A tryptophan sits in a loop near the C-terminus of a YwqK family antitoxin from Helicobacter didelphidarum, beside strands rich in charged side chains. This protein is the target of a 78-residue helical minibinder. All structures and binding effects described here come from computation, not measurement.

Target sequence: MMKKIAFIMIFGALSLQSVGYTSGVVVDSIKSSGDSSHSPECKNNEDKIKGCMERVYYSNGNLLREIPYKDGKIEGIKKEYHENGNLLREIPYKDDKRDGVEKRYGEDGSLRFSITFENGKAISGKCGNGKTIDSQKLRELWRLDKSRLGCD

Starting binder: MEEKVLKFIEENGLEEEKPLFLELFKFFIKKGGLLSEDNFFTEVDFISDKIAKNTSPDKAEKKAQLFVDFLIKLKEQQ

Computed backbone of the complex, before any changes:
């Protein structure tokens, strides 16, 4: 119990929701496109409570990953990119867990597959060619590789 | 038991991840950490995020999934 909690609790439930007011004045001034470029860069855990975007880069300078944080947890669409700059995947998160439709793309921009998650669990999926991924394979959980999902 | 982890690392070309994977093996296998269907992707996310600094995200997640899958299979043999 405690050993498992120690690893997972690194992400710990931060109950600083008493600062949950988002400063309505600031929100009012940002009613445009909702561009994530307005999010401040994450510099510490306090920023992750207030809301920020963590960015990681390849050695060539291209963006590798964008992680949205709110209330100390991953919240929103995490985006990852191939080294060539094309989108690799979009992963919706709610309360630190995958929740919504994850989409994965090849280096050429083609959709490889999508997986629907609810509360961190994979519940359905489709191949890029439209083929439905066998639900039994999703329940085994270890198989998100295209070849292991039966997409080819 | 460590022999099986070292073989897994060698067979999958995971030498860069060896220190991390040995530490996690001790936690999950020797200390009795729990892995299940309910937290598979949570642990994969945790592990892949620690790999990704030196590896593309797709490759990092594949390595993490292979390792978590290996650990679960190893625990089932206990």
């Amino acid at each position: 119990m405690m050993k498992k909690i120690a690893f997972i609790m690194i992400f710990g439930a931060l109950s600083l929701q008493s600062v949950g007011y988002t400063s309505g004045v600031v929100v009012d001034s940002i009613k445009s496109s909702g561009d994530s470029s307005h999010s401040p860069e994450c510099k510490n855990n306090e920023d992750k409570i207030k809301g920020c975007m963590e960015r990681v880069y390849y050695s060539n300078g291209n963006l590798l990953r964008e992680i949205p944080y709110k209330d100390g947890k991953i919240e929103g669409i995490k985006k990852e990119y191939h080294e060539n700059g094309n989108l690799l995947r979009e992963i919706p998160y709610k309360d630190d867990k995958r929740d919504g439709v994850e989409k994965r793309y090849g280096e050429d921009g083609s959709l490889r597959f999508s997986i629907t998650f609810e509360n961190g669990k994979a519940i359905s999926g489709k191949c890029g060619n439209g083929k439905t991924i066998d639900s039994q394979k999703l329940r085994e959980l270890w198989r998100l590789d295209k070849s292991r999902l039966g997409c080819d | 038991m460590e022999e099986k982890v070292l073989k897994f690392i060698e067979e999958n070309g995971l030498e860069e991840e060896k220190p991390l994977f040995l530490e996690l093996f001790k936690f999950f296998i020797k200390k009795g950490g729990l892995l299940s269907e309910d937290n598979f992707f949570t642990e994969v996310d945790f592990i892949s995020d620690k790999i990704a600094k030196n590896t593309s995200p797709d490759k990092a997640e594949k390595k993490a999934q292979l390792f978590v899958d290996f650990l679960i299979k190893l625990k089932e043999q206990q």

At the start, binder F40 rests on that tryptophan, target W142, while acidic residues on binder helices 3 and 4 face target lysines and arginines. Each trial mutates the best binder so far, called the reference.

The first trial is G33A/D49N. G33, in helix 2, has no lasting target contact, while D49, in helix 3, forms a salt bridge with target K78 close to the like-charged E80. The variant shows essentially unchanged predicted binding, and the reference stays. In a shifted pose, N49 hydrogen-bonds to target K78 and packs against I67. Relief of repulsion may offset the lost salt bridge.

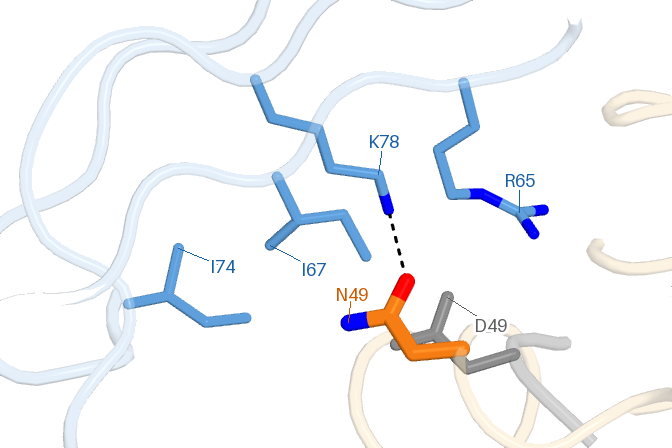
D49N near target R65, I67 and K78, with the old side chain gray, the new one orange and target residues blue. Only one of the repeated predictions is pictured each time, with dashes for its possible hydrogen bonds; the discussion ignores those that don't recur across predictions.

F40L/D45K alters helix 3, where F40 lies on target W142 and D45 both hydrogen-bonds to target Y93 and pairs with R98. The mutations are predicted to strongly disfavor complex formation and are dropped. No reliable pose emerges. A lysine facing target R98 would turn attraction into repulsion, making D45K the likelier cause.

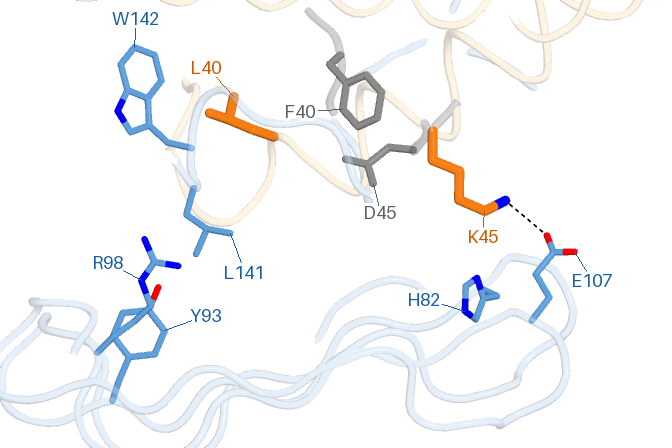
D45K and F40L with target Y93, R98 and W142.

In A52G/Q65E, loop residue A52 grazes target L64 and R65, and Q65, in helix 4, packs against target L144. The variant's predicted binding outperforms the reference, which it replaces. G52 has no steady contact, but E65 lies against target W142 and R143 and forms a salt bridge with K146. As the pose shifts, binder F41 reaches target L141 and binder V68 reaches W142. An acid plausibly suits this basic loop, although the glycine may contribute.

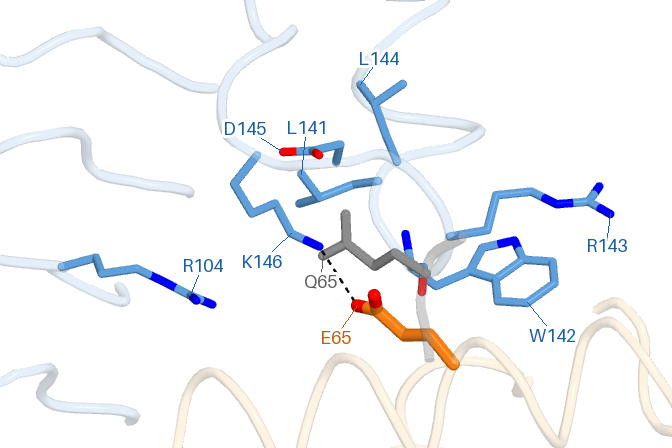
Q65E beside target W142, R143, L144 and K146.

F41A/A60Q pairs a helix 3 ring nestled among target R98, F117, A122, L141 and W142 with a helix 4 alanine that has no stable contact. The variant shows greatly reduced predicted binding and is set aside. A41 retains only target W142, Q60 brushes target R65, and binder D45 loses its hydrogen bond to target Y93. A methyl group probably cannot fill the largely nonpolar hollow that the ring occupied.

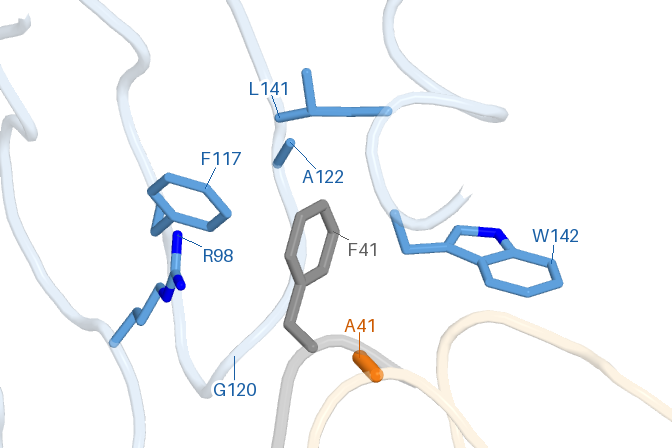
F41A among target R98, F117, A122, L141 and W142.

S36G/A60S changes a loop serine and the same helix 4 alanine, neither in steady contact with the target. The pair is predicted to disfavor complex formation and is not kept. The new residues also lack partners, but the pose moves and binder F41 leaves target F117 and A122. A looser loop or a less stable helix could be responsible.

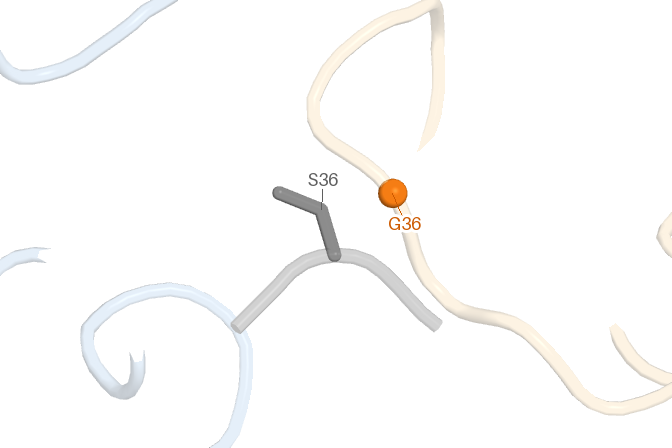
S36G, with the old binder laid onto the new pose and no target residue close enough to draw.

F28Y/E43R concerns positions in helices 2 and 3 that hold no steady target contact. The variant underperforms the reference in predicted binding and is discarded. Neither replacement finds a partner, and binder V68 slips off target W142 as the pose shifts. Direct contacts at the mutated sites do not explain the decline.

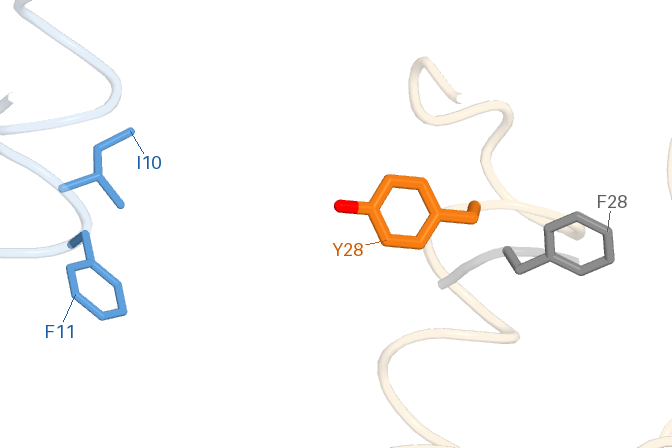
F28Y near target I10 and F11.

E61D/K62I falls in helix 4, where E61 forms salt bridges with target R89 and R104, and K62 lightly touches target D145. The variant shows reduced predicted binding, so the reference stands. D61 keeps both bridges and I62 skims target R143, but binder F41 loses target L141 and binder V68 loses W142. The shorter acid may hold its partners only by pulling the binder out of place, though K62I could share the blame.

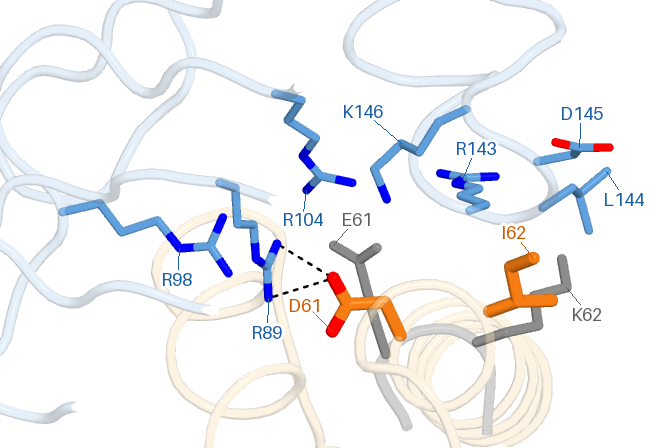
E61D and K62I with target R89, R104, R143 and D145.

D38S/E61N replaces a loop aspartate that grazes target K121 and the glutamate paired with target R89 and R104. It is expected to strongly disfavor complex formation and is dropped. The model finds no dependable pose, plausibly because a neutral amide cannot balance the arginines' charge.

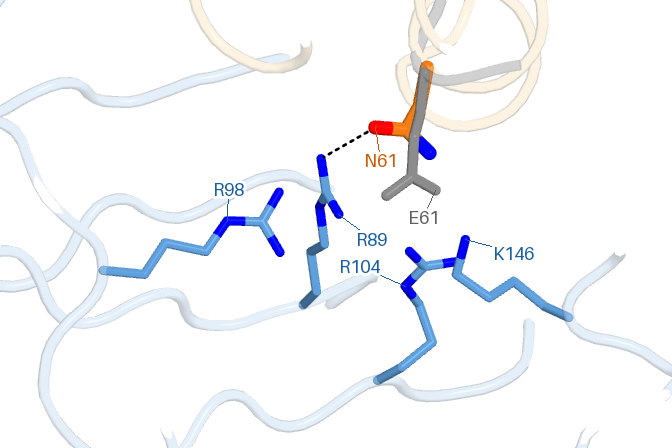
E61N near target R89, R98 and R104.

In K53M/V68T, loop residue K53 skirts target V56, Y57, Y58 and L64, while V68, in helix 4, packs against target W142. Predicted binding falls far below that of the reference, which is retained. M53 remains peripheral, T68 has no steady contact, and binder E65 and I72 also lose target W142. Threonine matches valine in size, so its hydroxyl may be what unsettles this nonpolar packing, although the effect of K53M is not separated.

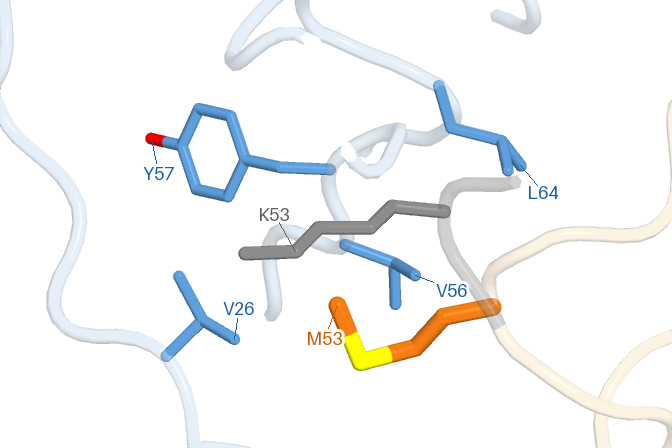
K53M beside target V56, Y57 and L64.

K53F/E61N revisits the lysine at the edge of target V56, Y57, Y58 and L64, and the glutamate bridging target R89 and R104. The variant shows sharply reduced predicted binding and is not adopted. Again no pose is reliable. The recurrence points toward E61N, though both nonpolar replacements of K53 have also appeared in much poorer designs.

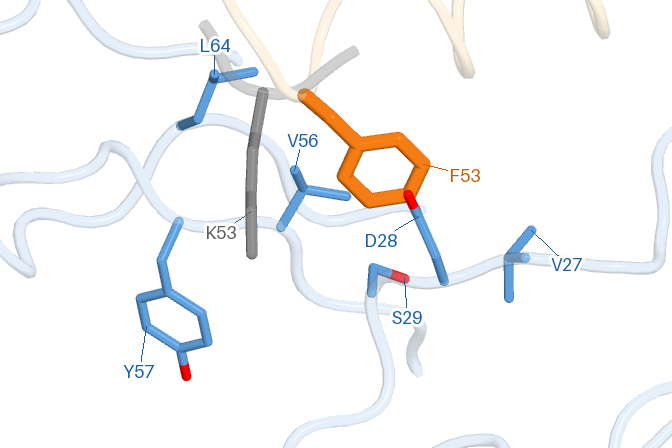
K53F near target V56, Y57 and L64, with the variant laid onto the earlier design's pose.

F27L/L71N changes a helix 2 ring that rests on target I10 and a helix 4 leucine with no steady contact. It likely leaves complex formation about the same, and the reference stays. Neither new residue engages the target. Binder E37 gains target W142 while binder V68 loses it, so the shifted pose may simply trade contacts. The ring at position 27 appears dispensable.

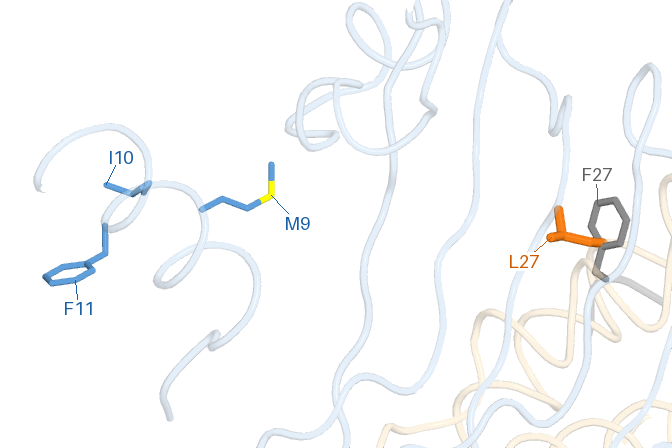
F27L near target M9, I10 and F11.

D58S/E61Q neutralizes neighboring acids on helix 4: D58 packs against target L88 and pairs with R104, an arginine that binder E61 bridges along with R89. The variant greatly underperforms the reference in predicted binding and is rejected. No credible pose remains. Glutamine preserves glutamate's length, and every neutral replacement of E61 has come with a lost pose, which suggests that charge matters here, though each had a companion mutation.

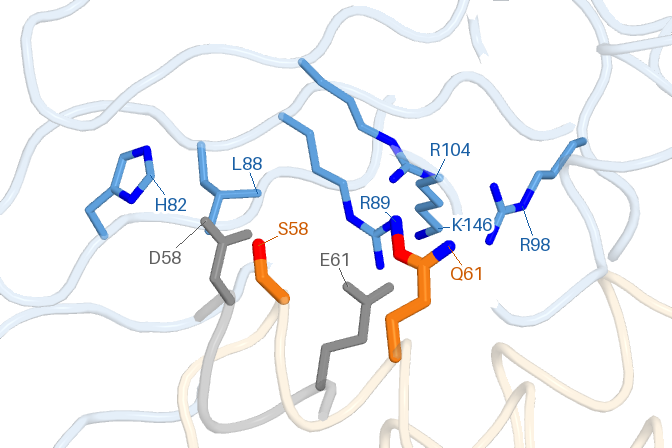
E61Q and D58S with target L88, R89 and R104.

In D38A/F40L, D38 makes glancing contact with target K121, and F40 lies against target W142. The variant shows much the same predicted binding, leaving the reference in place. A38 and L40 keep those contacts, and binder D69 joins the packing on target W142. Tolerance of these changes supports D45K and E61N as the damaging mutations in F40L/D45K and D38S/E61N.

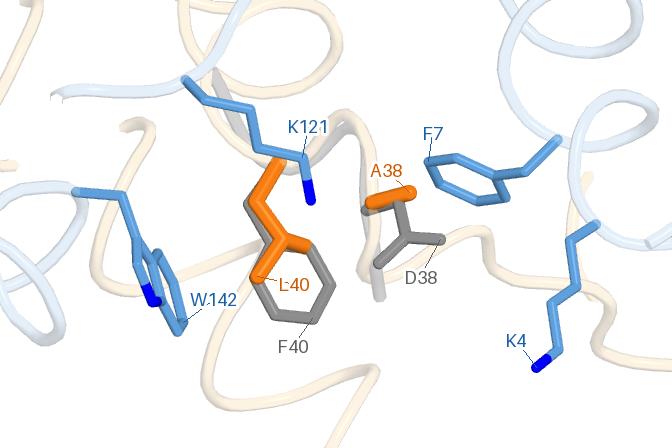
D38A and F40L with target K121 and W142.

F28Y/E65N combines F28, which lacks a steady contact, with E65, which packs against target W142 and R143 and pairs with K146. It likely disfavors complex formation and is not kept. N65 hydrogen-bonds to the backbone of target W142 and still touches R143, but the salt bridge is gone. That fits a preference for an acid, although Y28, again without a partner, has now appeared in two poorer designs.

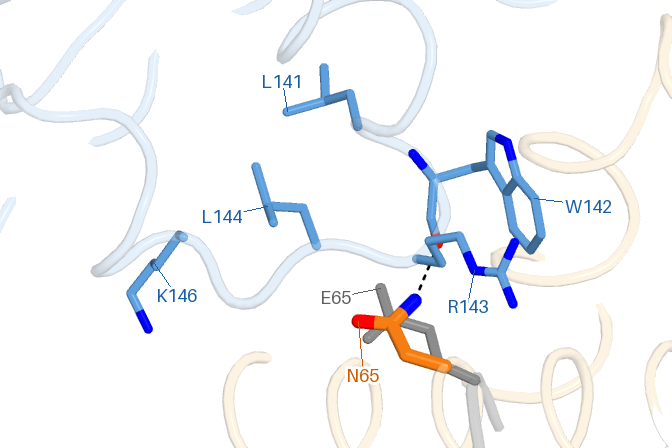
E65N beside target W142, R143 and K146.

F27E/F40A removes the rings lying on target I10 and W142, respectively. The variant's predicted binding surpasses the reference, and both mutations are carried forward. E27 packs against target F11, and A40 still touches target W142. In the shifted pose, binder E37 packs on target W142 and pairs with R143, while binder E43 reaches target I10. Less bulk at position 40 may let the neighboring loop settle closer, but neither mutation is tested alone.

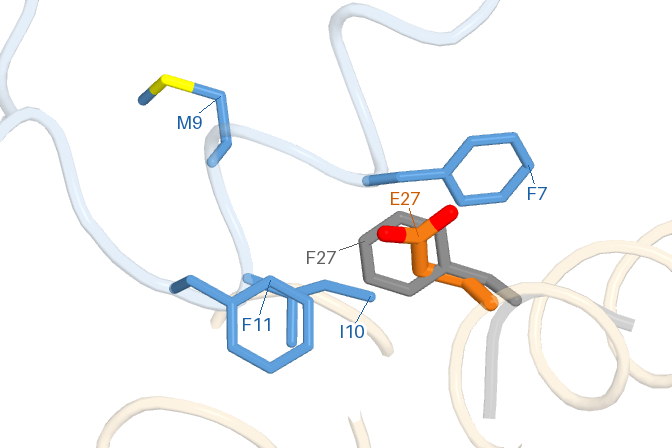
F27E near target F7, I10 and F11.

In F46H/S56T, F46, in helix 3, packs against target A6, and loop residue S56 brushes target Y58. The variant shows improved predicted binding and becomes the reference. T56 keeps the same faint contact, whereas H46 lies along target M9, F11, G12 and A13 and hydrogen-bonds to D96. Histidine is the likelier contributor, since its ring can pack against a nonpolar stretch while offering a polar nitrogen to an acid.

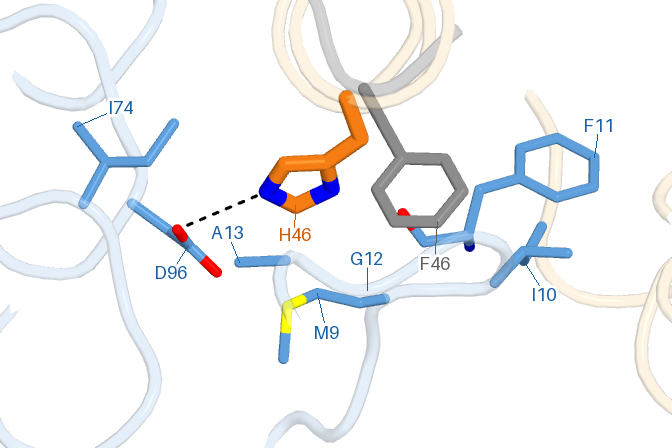
F46H with target M9, F11, G12, A13 and D96.

G33V/D49N changes the noncontacting glycine of helix 2 and an aspartate that now bridges target R65 as well as K78, next to I67 and E80. It is predicted to disfavor complex formation and is dropped. N49 keeps target I67 and hydrogen-bonds to K78, while V33 finds no partner. Unlike in the first trial, the acid had an additional salt bridge to lose, which may explain the difference, though β-branched valine could also strain helix 2.

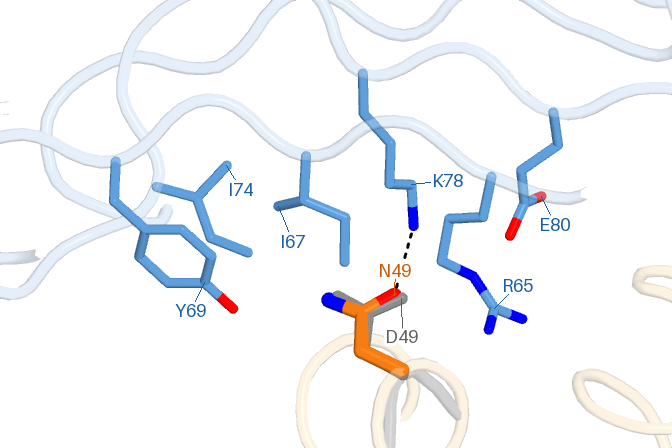
D49N among target R65, I67, K78 and E80.

In T42S/D69N, T42, in helix 3, grazes target D96 and K97, and D69, in helix 4, packs against target W142 and pairs with R143. Predicted binding trails the reference by a wide margin, and the variant is discarded. S42 barely reaches target K97, and N69 keeps the tryptophan but loses the salt bridge. Farther off, binder E27 and F28 lose target F11, and binder E43 loses I10. The missing charge is a plausible cause, though it does not readily explain those distant losses.

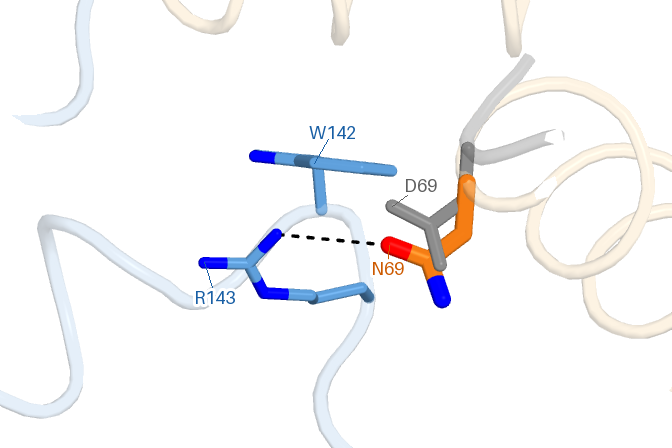
D69N beside target W142 and R143.

The best design overall carries F27E/F40A/F46H/A52G/S56T/Q65E. It has a confidently modelled interface and is predicted to bind far better than the starting binder.

Final binder: MEEKVLKFIEENGLEEEKPLFLELFKEFIKKGGLLSEDNAFTEVDHISDKIGKNTTPDKAEKKAELFVDFLIKLKEQQ

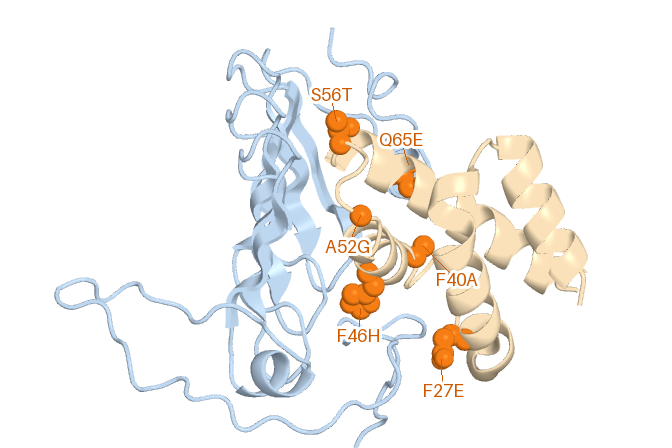
The whole final complex, with the target pale blue, the binder pale orange and side chains that differ from the start as orange spheres.

The predictions favor a binder that combines nonpolar packing with well-placed acids, bearing in mind that every mutation was tried in a pair. A large hydrophobic ring at binder position 41 suits the hollow between target F117, L141 and W142. Nonpolar V68 and I72 on the binder cover that tryptophan, and alanine suffices at position 40. Histidine at binder position 46 links the target's N-terminal segment to D96, while binder L24, F28, I47 and L71 gather around target F11.

Among the binder's acids, the strongest case is for glutamate at 61, facing target R89 and R104, and aspartate at 45, facing target Y93 and R98. The predictions also favor binder D49 opposite target R65 and K78, binder D58 opposite target R104, binder E65 opposite target K146, and binder E37 and D69 opposite target R143. They argue against neutralizing or reversing these charges, shrinking binder F41 or making binder V68 polar, and they counsel care even at positions that make no steady contact with the target.